Biochemist: Which surface of the target, a DUF1330 domain-containing protein from Novosphingobium, does this antibody Fv cover?

Target: MASYVLSMMNKHDLAKYGEYMAQGFVSLEGLPFEVVVGENLETLEGTAPGSSVVLMKFPDKDAAMKWYRSEAYQKAIPIRHQAAETIFAVHFTDDQ

Starting design: VH: EVQLVQSGRGLVRPGGSLRLSCAASGFTDIYHWDSWVRQGPGMGLEWVSTISFNNPLTYYVDSVKGRFTISRDNSKDTLFLHMTSLRAEDTAVYYCAKIRFRPFVPEGIDSWGQGTLVTVSS VL: DIVMTQSPSTLSASVGDRVTITCRASQSIYSYLAWYQQKPGKAPKLLMYKASNLYTGVPSRFSGSGSGTEFTLTISSLQTDDFATYYCQKLNGPPFTFGPGTKVEIK

Modelled complex:
């Protein structure tokens, strides 16, 4: 089953976020994934606590967790925390 | 919209050096990496080099490693290619380019400079 | 390194024809492929990104498909503006290699 990692954030240091994205690229080189990015959110209902979303899709949970817990991606996380307020980062599957 | 303006043409002898420049108008953008792409006379496109945004990763095609250096001045939004030990086969039109980059993958080059002709001949 | 090929190298077609251009990678590049159009004396223009996404402002007669090792660019009804050379580029990781190109000529 496909696995997803969804994150929402408020960026406050764009140069630092660029560094995060570069380290993220290094962590994902050669891996199977898809990504969707939202930067111009339109609130339809309720309150959106962040202004940026990233949705990643992996073949399965093992692939997603291997990436997320990899040394290469773990190095990127402190950079993201310096660059942005991370509202949440969650994993889910298209399950029943 | 981003516009890329390149320096004029270069004529250089084999073994010589040249620095290309490419000025962007309108922004510094974390969602773009910068590249050089060249095209020899009557030839297809050849990727030369790419530099990431800030604290850069740099990548080169094998044929130019050790001879070419990509760099960027973020305060002036200007991309450079410093070329040394030039050879006849480096003769080409050199395009600066911006690769659209979304976390965490390059998607494609969505802005191109007008091209700079570099001729390496005796 | 991953080798990129394109077929055909040259294609003759008439206005109104359906045109299909193929790009192949020697190893999987997943969906990380872009397509470009180039006319003589001009810089290339982006047509498609991530194999199947139409770039903004590109006419809807262009479409892309494929994943893994085989990709196609289709022009559903060729127009006079579409006579050009078309390149694919792999973007799954460096080197960001271009295919050798497919020239679409007037028949």
């Amino acid at each position: 089953m496909a696995s997803y990692v969804l994150s929402m954030m408020n960026k406050h240091d764009l140069a630092k976020y660029g560094e995060y994205m570069a380290q993220g690229f290094v962590s994902l080189e050669g891996l199977p994934f898809e990504v969707v990015v939202g930067e111009n959110l339109e609130t339809l209902e309720g309150t959106a606590p962040g202004s940026s979303v990233v949705l990643m899709k992996f073949p399965d949970k093992d692939a997603a967790m291997k990436w997320y817990r990899s040394e290469a991606y773990q190095k990127a996380i402190p950079i993201r925390h310096q660059a942005a307020e991370t509202i949440f980062a969650v994993h889910f599957t298209d399950d029943q | 919209e981003v516009q890329l303006v390149q320096s004029g043409r270069g004529l250089v002898r084999p073994g010589g050096s040249l620095r290309l420049s490419c000025a962007a108008s309108g922004f510094t953008d974390i969602y773009h990496w910068d590249s050089w792409v060249r095209q020899g006379p009557g030839m297809g496109l050849e990727w030369v080099s790419t530099i990431s945004f800030n604290n850069p990763l740099t990548y080169y095609v094998d044929s130019v490693k050790g001879r070419f250096t990509i760099s960027r001045d973020n305060s002036k939004d200007t991309l450079f290619l410093h070329m040394t030990s030039l050879r006849a086969e480096d003769t080409a039109v050199y395009y600066c380019a911006k690769i659209r980059f979304r976390p965490f993958v390059p998607e494609g080059i969505d802005s191109w400079g007008q091209g700079t002709l570099v001729t390496v001949s005796s | 390194d991953i080798v990129m090929t394109q077929s055909p190298s040259t294609l003759s077609a008439s206005v109104g024809d359906r045109v299909t251009i193929t790009c192949r990678a020697s190893q999987s590049i997943y969906s990380y492929l872009a397509w470009y159009q180039q006319k003589p004396g001009k810089a290339p223009k982006l047509l498609m990104y991530k194999a199947s996404n139409l770039y903004t402002g590109v006419p809807s007669r262009f479409s892309g498909s494929g994943s893994g090792t085989e990709f196609t660019l289709t022009i559903s009804s060729l127009q006079t503006d579409d006579f050009a050379t078309y390149y694919c580029q792999k973007l799954n990781g460096p080197p960001f290699t271009f295919g050798p190109g497919t020239k679409v000529e007037i028949k």

Structural biologist: A helical face, the following loop and a neighbouring strand. All structures and outcomes here are computed, and none has been tested experimentally. Numbering runs sequentially along each chain; binder residues carry VH or VL, and the rest are the target's. Each trial modifies the baseline, the best design so far, and its swaps are kept only if they improve on it.

Biochemist: VH P106, in CDR-H3, rests on F25. Is it correct that VH P106L outperforms the starting design?

Structural biologist: Correct, it is predicted to bind better and becomes the baseline. Leucine keeps the F25 contact, and VH I30 gains G18. A longer, more flexible hydrophobic side chain probably fits the aromatic ring better.

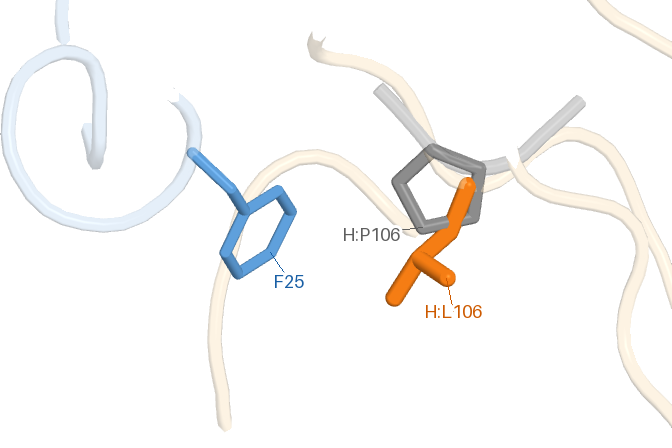
VH P106L beside F25, with the old side chain gray, the new one orange and target residues blue. Dashes in these pictures mark polar contacts in a single prediction; the description keeps to bonds found in a majority of the models.

Biochemist: VH S52, in CDR-H2, grazes A22, and VH L106 meets F25. Is VH S52Y with VH L106Y worse?

Structural biologist: Yes, far worse in the prediction. The complex has no reliable pose, so there are no new contacts to interpret. Two large rings may crowd the helix, but neither can be blamed individually.

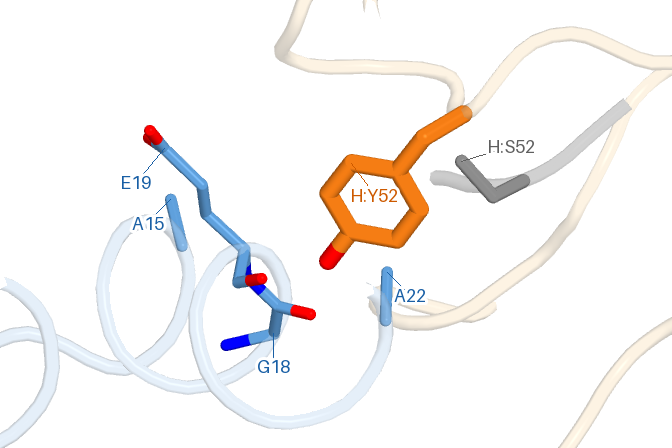
VH S52Y with A15, G18, E19 and A22.

Biochemist: VH I30, in CDR-H1, touches L14, G18 and M21, while VH Y59 skims F25, V26 and E29. What happens with VH I30W and VH Y59N?

Structural biologist: Predicted binding weakens. Tryptophan trades G18 for Y17, asparagine makes no lasting contact, and VH F53 leaves A15. The bulky indole may shift the neighbouring loop, or the tyrosine may be missed.

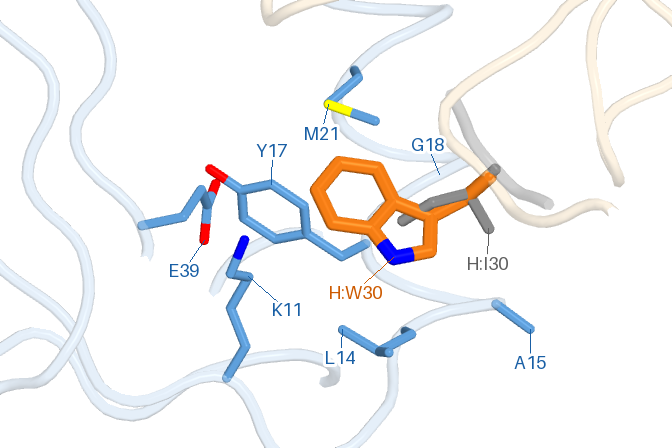
VH I30W with L14, Y17, G18 and M21.

Biochemist: VH P103 sits against M21 and V37, and VL Y30, in CDR-L1, against P32. Does VH P103G with VL Y30N outperform the baseline?

Structural biologist: It does in the model, and both carry forward. Glycine hardly touches the target, but VH R102 gains a hydrogen bond to the V37 backbone, VH V105 reaches V35, and VH F101 reaches A22. Asparagine hydrogen-bonds to the L31 backbone. A more flexible CDR-H3 may settle closer to the strand, though the swaps share the credit.

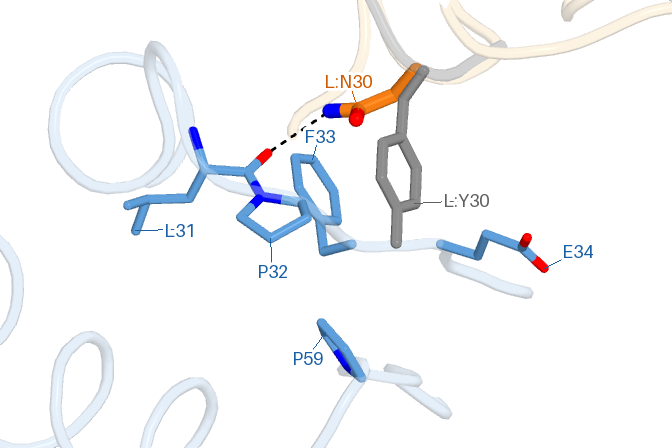
VL Y30N with L31, P32, F33 and E34.

Biochemist: VH I30 still covers L14, G18 and M21, and VL S31 has no stable contact. Is VH I30P with VL S31N worse?

Structural biologist: No, it is predicted to be equivalent, so neither is kept. Proline holds only L14, and asparagine just brushes E34. Isoleucine's wider reach seems dispensable here.

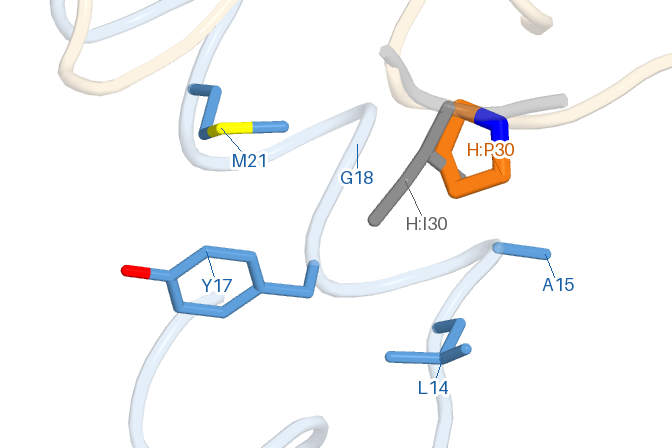
VH I30P with L14, G18 and M21.

Biochemist: VH G103 skims M21, V35 and V37, and VL N30 bonds to the L31 backbone. In CDR-L3, VL L91 grazes F25 and VL F96 packs against it. What happens with VH G103Y, VL N30S, VL L91I and VL F96Y?

Structural biologist: Modelled binding gets weaker. VH Y103 reaches Y17, M21, V37 and V54, and VH Y59 engages F25 and E29. But VL S30 and VL I91 lose touch, VL Y96 only grazes F25, and VL Y32 stops packing against F33. The loosened VL grip plausibly outweighs the gains.

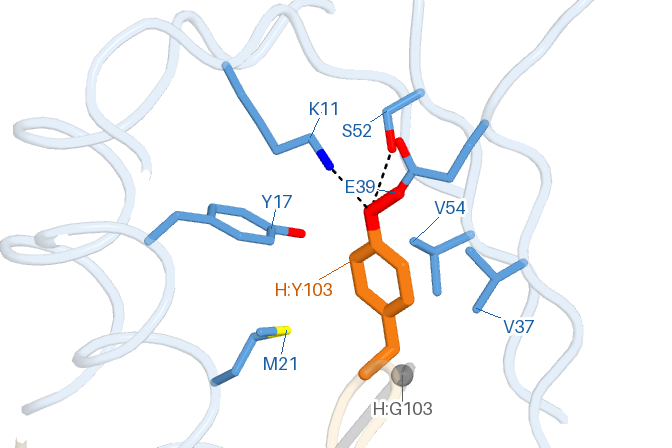
VH G103Y with Y17, M21, V37 and V54.

Biochemist: VL Y32 lies against F33 and hydrogen-bonds to its backbone. VL I29 and VL S31 make no firm contact, and VH I30 covers L14, G18 and M21. Is it correct that VH I30P, VL I29V, VL S31N and VL Y32H together beat the baseline?

Structural biologist: Correct, the prediction improves, and all four stay. Histidine preserves both F33 interactions, proline keeps L14, and valine remains out of contact. VL N31 now packs against E34, VL N30 against P32, and VL P94 against E29. Since VH I30P with VL S31N was neutral, the gain seems to need VL I29V, VL Y32H or both. Smaller side chains may seat CDR-L1 more snugly.

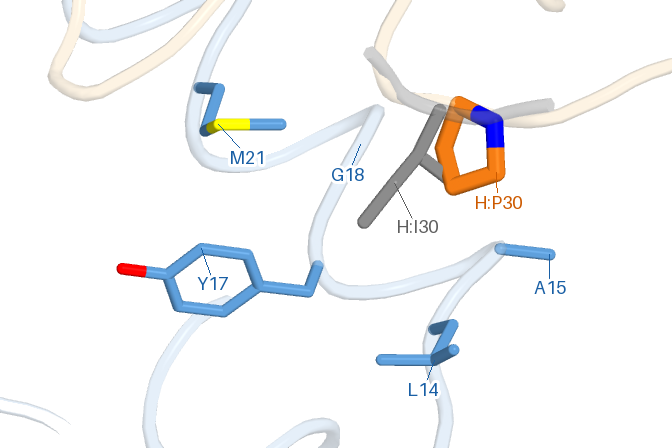
VH I30P with L14, Y17, G18 and M21.

Biochemist: VH R102 touches V37 and bonds to its backbone, while VH G103 skims M21, F33, V35 and V37. Is VH R102D with VH G103E worse?

Structural biologist: No, the computed result is equivalent. Glutamate forms a salt bridge with K11, hydrogen-bonds to Y17, and touches V37 and V54. However, both acids sit near the negatively charged E39, and the bonds from VH R102 to V37 and VH Y31 to K11 disappear. Gains and costs probably cancel.

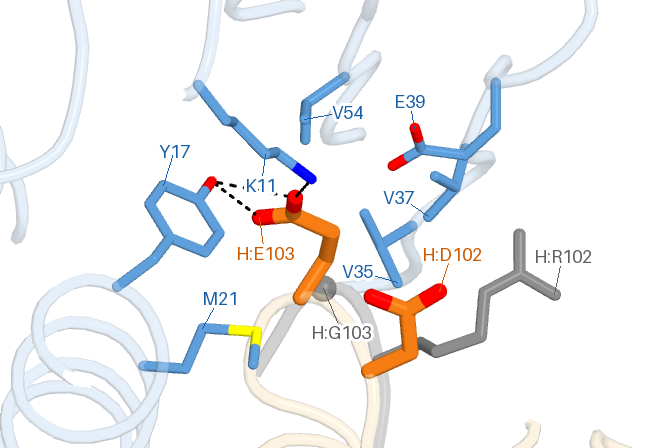
VH G103E and VH R102D with K11, Y17, V37 and E39.

Biochemist: VH L106 leans on F25. What happens with VH L106S?

Structural biologist: Predicted binding drops. The small, polar serine loses F25. VL P94 moves from E29 to that ring, while VH F101 loses A22 and VL N30 its L31 bond. As a lone swap, this supports a need for hydrophobic cover here.

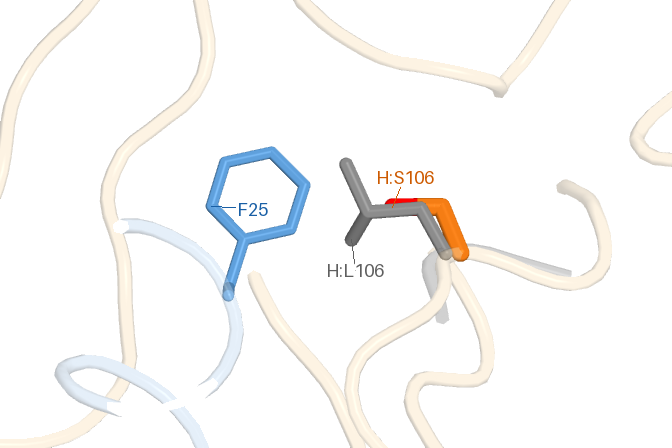
VH L106S beside F25.

Biochemist: VH F101 covers M21, A22 and F25, and VH G103 makes only glancing contacts. VL N30 holds L31 and P32, and VL P94 meets E29. Do VH F101M, VH G103F, VL N30W and VL P94M outperform the baseline?

Structural biologist: No, modelled performance is on par. VH F103 reaches Y20, V54 and M56, VL W30 spreads over P32, F33 and E34, and the VL M94 backbone bonds to E29. Meanwhile VH M101 loses A22, VH L57 leaves the helix, and the L31 and V37 backbone bonds vanish. New packing apparently just replaces what is lost.

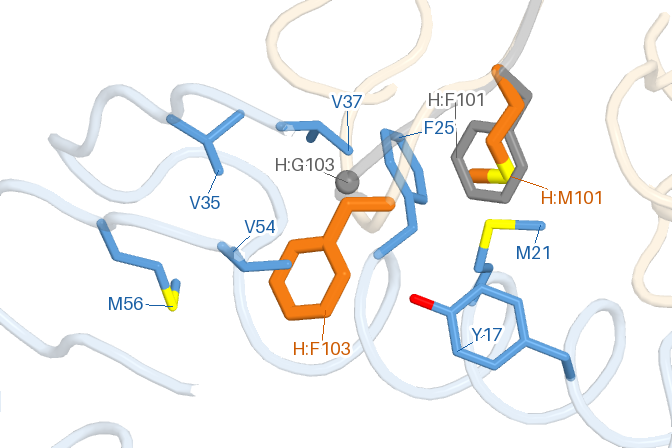
VH G103F and VH F101M with M21, F25, V54 and M56.

Biochemist: VH W33 contacts A22 and F25, VH F53 contacts A15, and VH Y59 brushes F25 and V26. VH F104 nestles among Y20, M21, G24, L28 and M56. Is the combination of VH W33F, VH F53M, VH Y59D and VH F104L worse?

Structural biologist: Yes, much worse by prediction. VH F33 keeps tryptophan's partners, but VH M53 and VH D59 hold nothing, VH L104 misses M56, and VH R102 leaves V37. A less filled pocket may contribute, though all four swaps shrink or remove an aromatic ring.

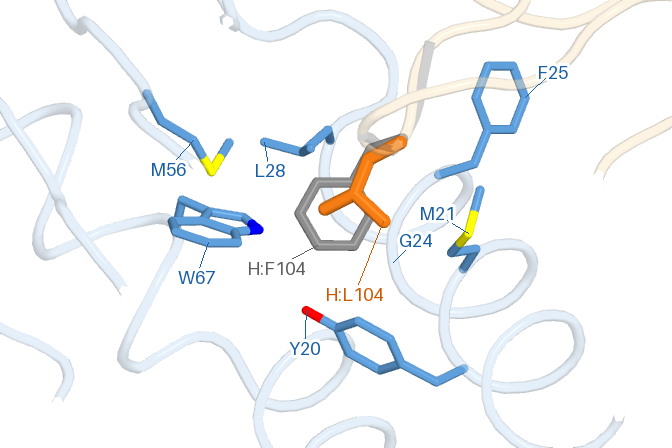
VH F104L with Y20, M21, G24, L28 and M56.

Biochemist: VL N31 rests against E34. What happens with VL N31A?

Structural biologist: Nothing really; predicted binding is roughly unchanged. Alanine bonds to E34 through its own backbone, and VL N30 slips off P32. The asparagine side chain looks optional.

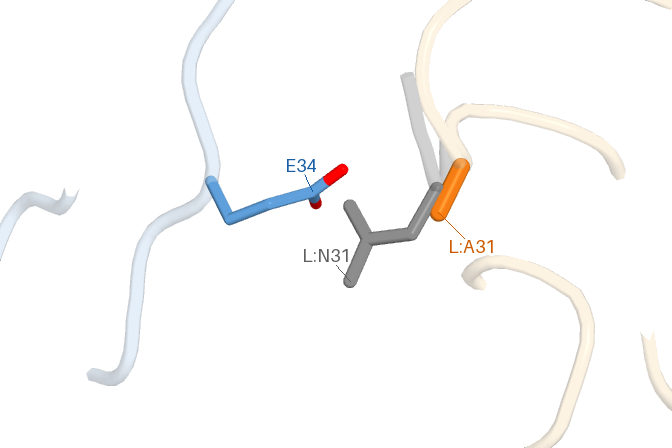
VL N31A beside E34.

Biochemist: VH F104 occupies the pocket of Y20, M21, G24, L28 and M56. Is it correct that VH F104W outperforms the baseline?

Structural biologist: Incorrect, it is predicted to underperform badly. Tryptophan keeps those partners and adds W67, yet VH Y31 loses M21, VH F101 loses A22, and VH R102 loses its V37 bond. The larger ring probably pushes the surrounding loops out of place.

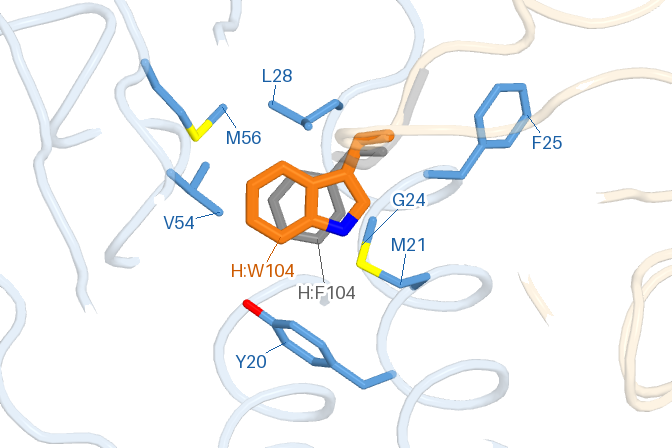
VH F104W with Y20, M21, G24, L28 and M56.

Biochemist: VH V105 touches F33 and V35, and VL P94 touches E29. VL H32 bonds to the F33 backbone, and VL K50, in CDR-L2, to that of V35. Are VH V105I, VL H32W, VL K50Y and VL P94K together worse?

Structural biologist: Yes, the model rates them worse. Isoleucine keeps valine's partners, and VL K94 makes a backbone bond to E29. Tryptophan touches F33 without the hydrogen bond, tyrosine loses V35, and CDR-L1 releases P32 and E34. Losing the bonds along the target's backbone is the likeliest cost.

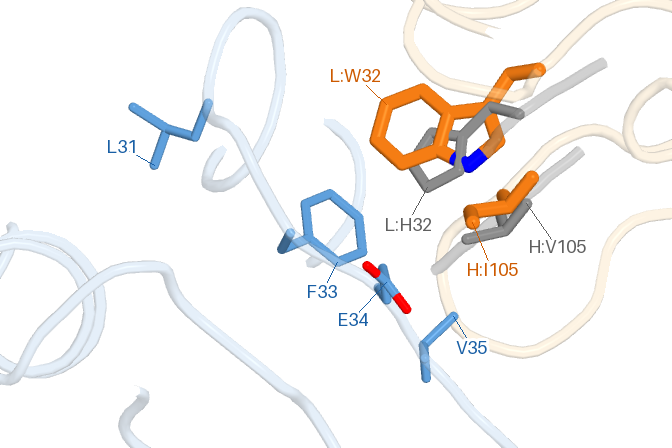
VH V105I and VL H32W with F33, E34 and V35.

Biochemist: VH F104 fills its pocket between Y20 and M56, and VL N30 holds L31 and P32. What happens with VH F104I and VL N30L?

Structural biologist: Binding is expected to weaken. Isoleucine misses Y20, and leucine touches P32 and F33 but cannot make the side-chain bond to L31. VH R102 leaves V37, and VL N31 leaves E34. Branched isoleucine may fit less well than a flat ring, although either swap could be responsible.

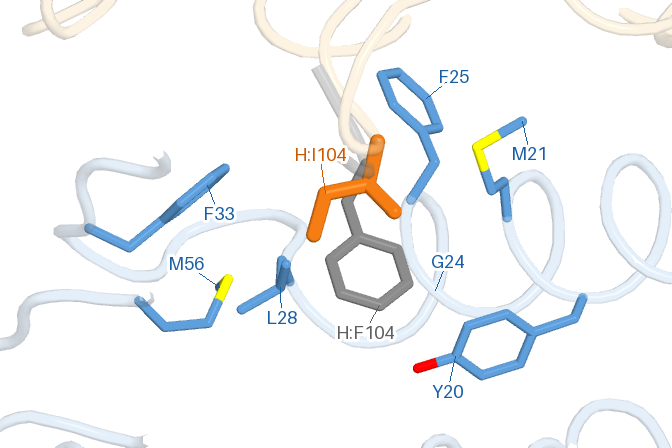
VH F104I with Y20, M21, G24, L28 and M56.

Biochemist: VL P94 sits against E29. Does VL P94Q beat the baseline?

Structural biologist: No, it is on par in the prediction. Glutamine bonds to E29 through its backbone, as methionine and lysine do. Replacing proline frees a backbone NH, but apparently for no net benefit.

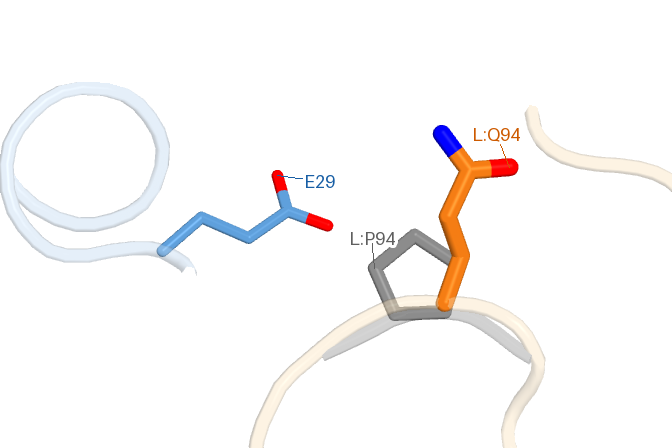
VL P94Q beside E29.

Biochemist: VH Y31 bonds to K11 and touches M21, and VH F101 covers M21, A22 and F25. VH R102 and VL N30 bond to the V37 and L31 backbones. Are VH Y31E, VH F101W, VH R102L and VL N30V together worse?

Structural biologist: Yes, predicted binding is far weaker. Glutamate finds no stable partner, and tryptophan loses F25. Leucine still touches V37, and valine meets P32 and E34, but both backbone bonds go. VH also releases L14 and A15. These accumulated losses probably explain the fall.

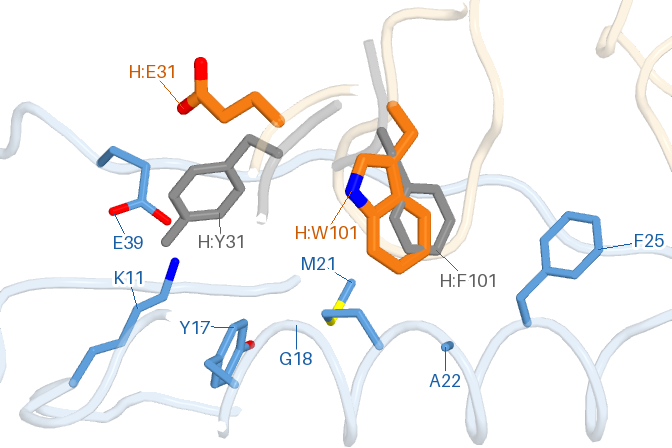
VH F101W and VH Y31E with K11, M21, A22 and F25.

Biochemist: VH L57, in CDR-H2, lies on A22 and V26. What happens with VH L57F?

Structural biologist: Predicted binding hardly changes, so leucine stays. Phenylalanine keeps both contacts and adds Q23. This patch seems to accept either hydrophobic side chain.

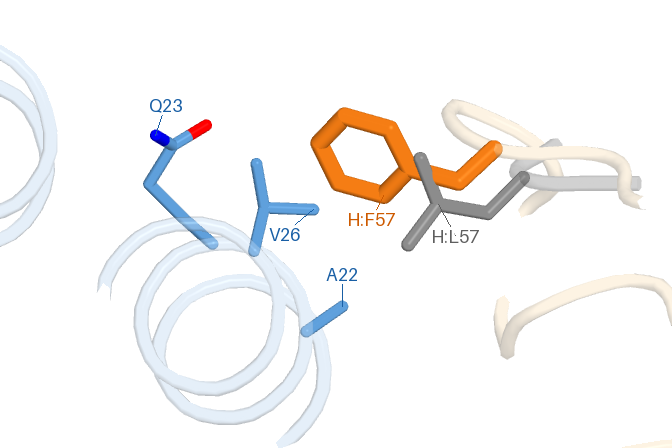
VH L57F with A22, Q23 and V26.

Biochemist: Which design is best overall?

Structural biologist: The baseline from the seventh trial, carrying VH I30P, VH P103G, VH P106L, VL I29V, VL Y30N, VL S31N and VL Y32H. It is predicted to bind far better than the start, with a confidently modelled interface.

Final design: VH: EVQLVQSGRGLVRPGGSLRLSCAASGFTDPYHWDSWVRQGPGMGLEWVSTISFNNPLTYYVDSVKGRFTISRDNSKDTLFLHMTSLRAEDTAVYYCAKIRFRGFVLEGIDSWGQGTLVTVSS VL: DIVMTQSPSTLSASVGDRVTITCRASQSVNNHLAWYQQKPGKAPKLLMYKASNLYTGVPSRFSGSGSGTEFTLTISSLQTDDFATYYCQKLNGPPFTFGPGTKVEIK

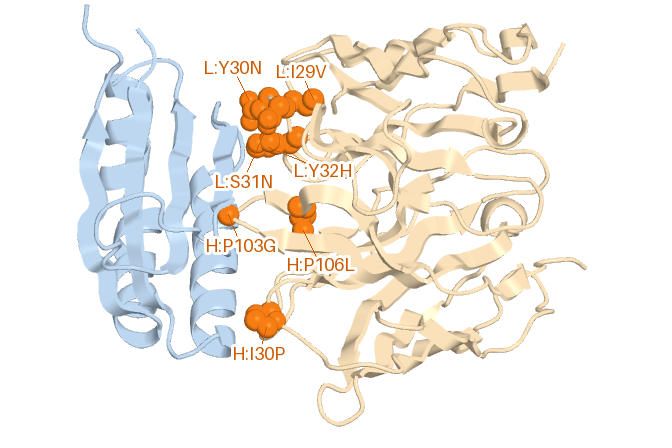
The final complex, with the target pale blue, the binder pale orange and side chains differing from the start as orange spheres.

Biochemist: So what does this target want from a binder?

Structural biologist: The predictions favor hydrophobic cover on the helix and hydrogen bonds along the adjoining backbone. Phenylalanine at VH 104 suits the pocket of Y20, M21, G24, L28 and M56. Leucine at VH 106 suits F25, alongside the aromatic VH W33, VH F101 and VL F96, while VH V105 covers F33 and V35.

The favored design also uses hydrogen-bonding side chains: VL N30, VL H32, VL K50 and VH R102 meet the backbones of L31, F33, V35 and V37, and VH Y31 meets K11. Their individual worth is less certain, since they change only in groups. VH 57, VL 31 and VL 94 tolerate the lone swaps tried.

The clearest things to avoid are tryptophan at VH 104 and serine at VH 106. The predictions also discourage smaller aliphatic residues at VH 104, paired tyrosines at VH 52 and VH 106, and added bulk that costs existing hydrogen bonds.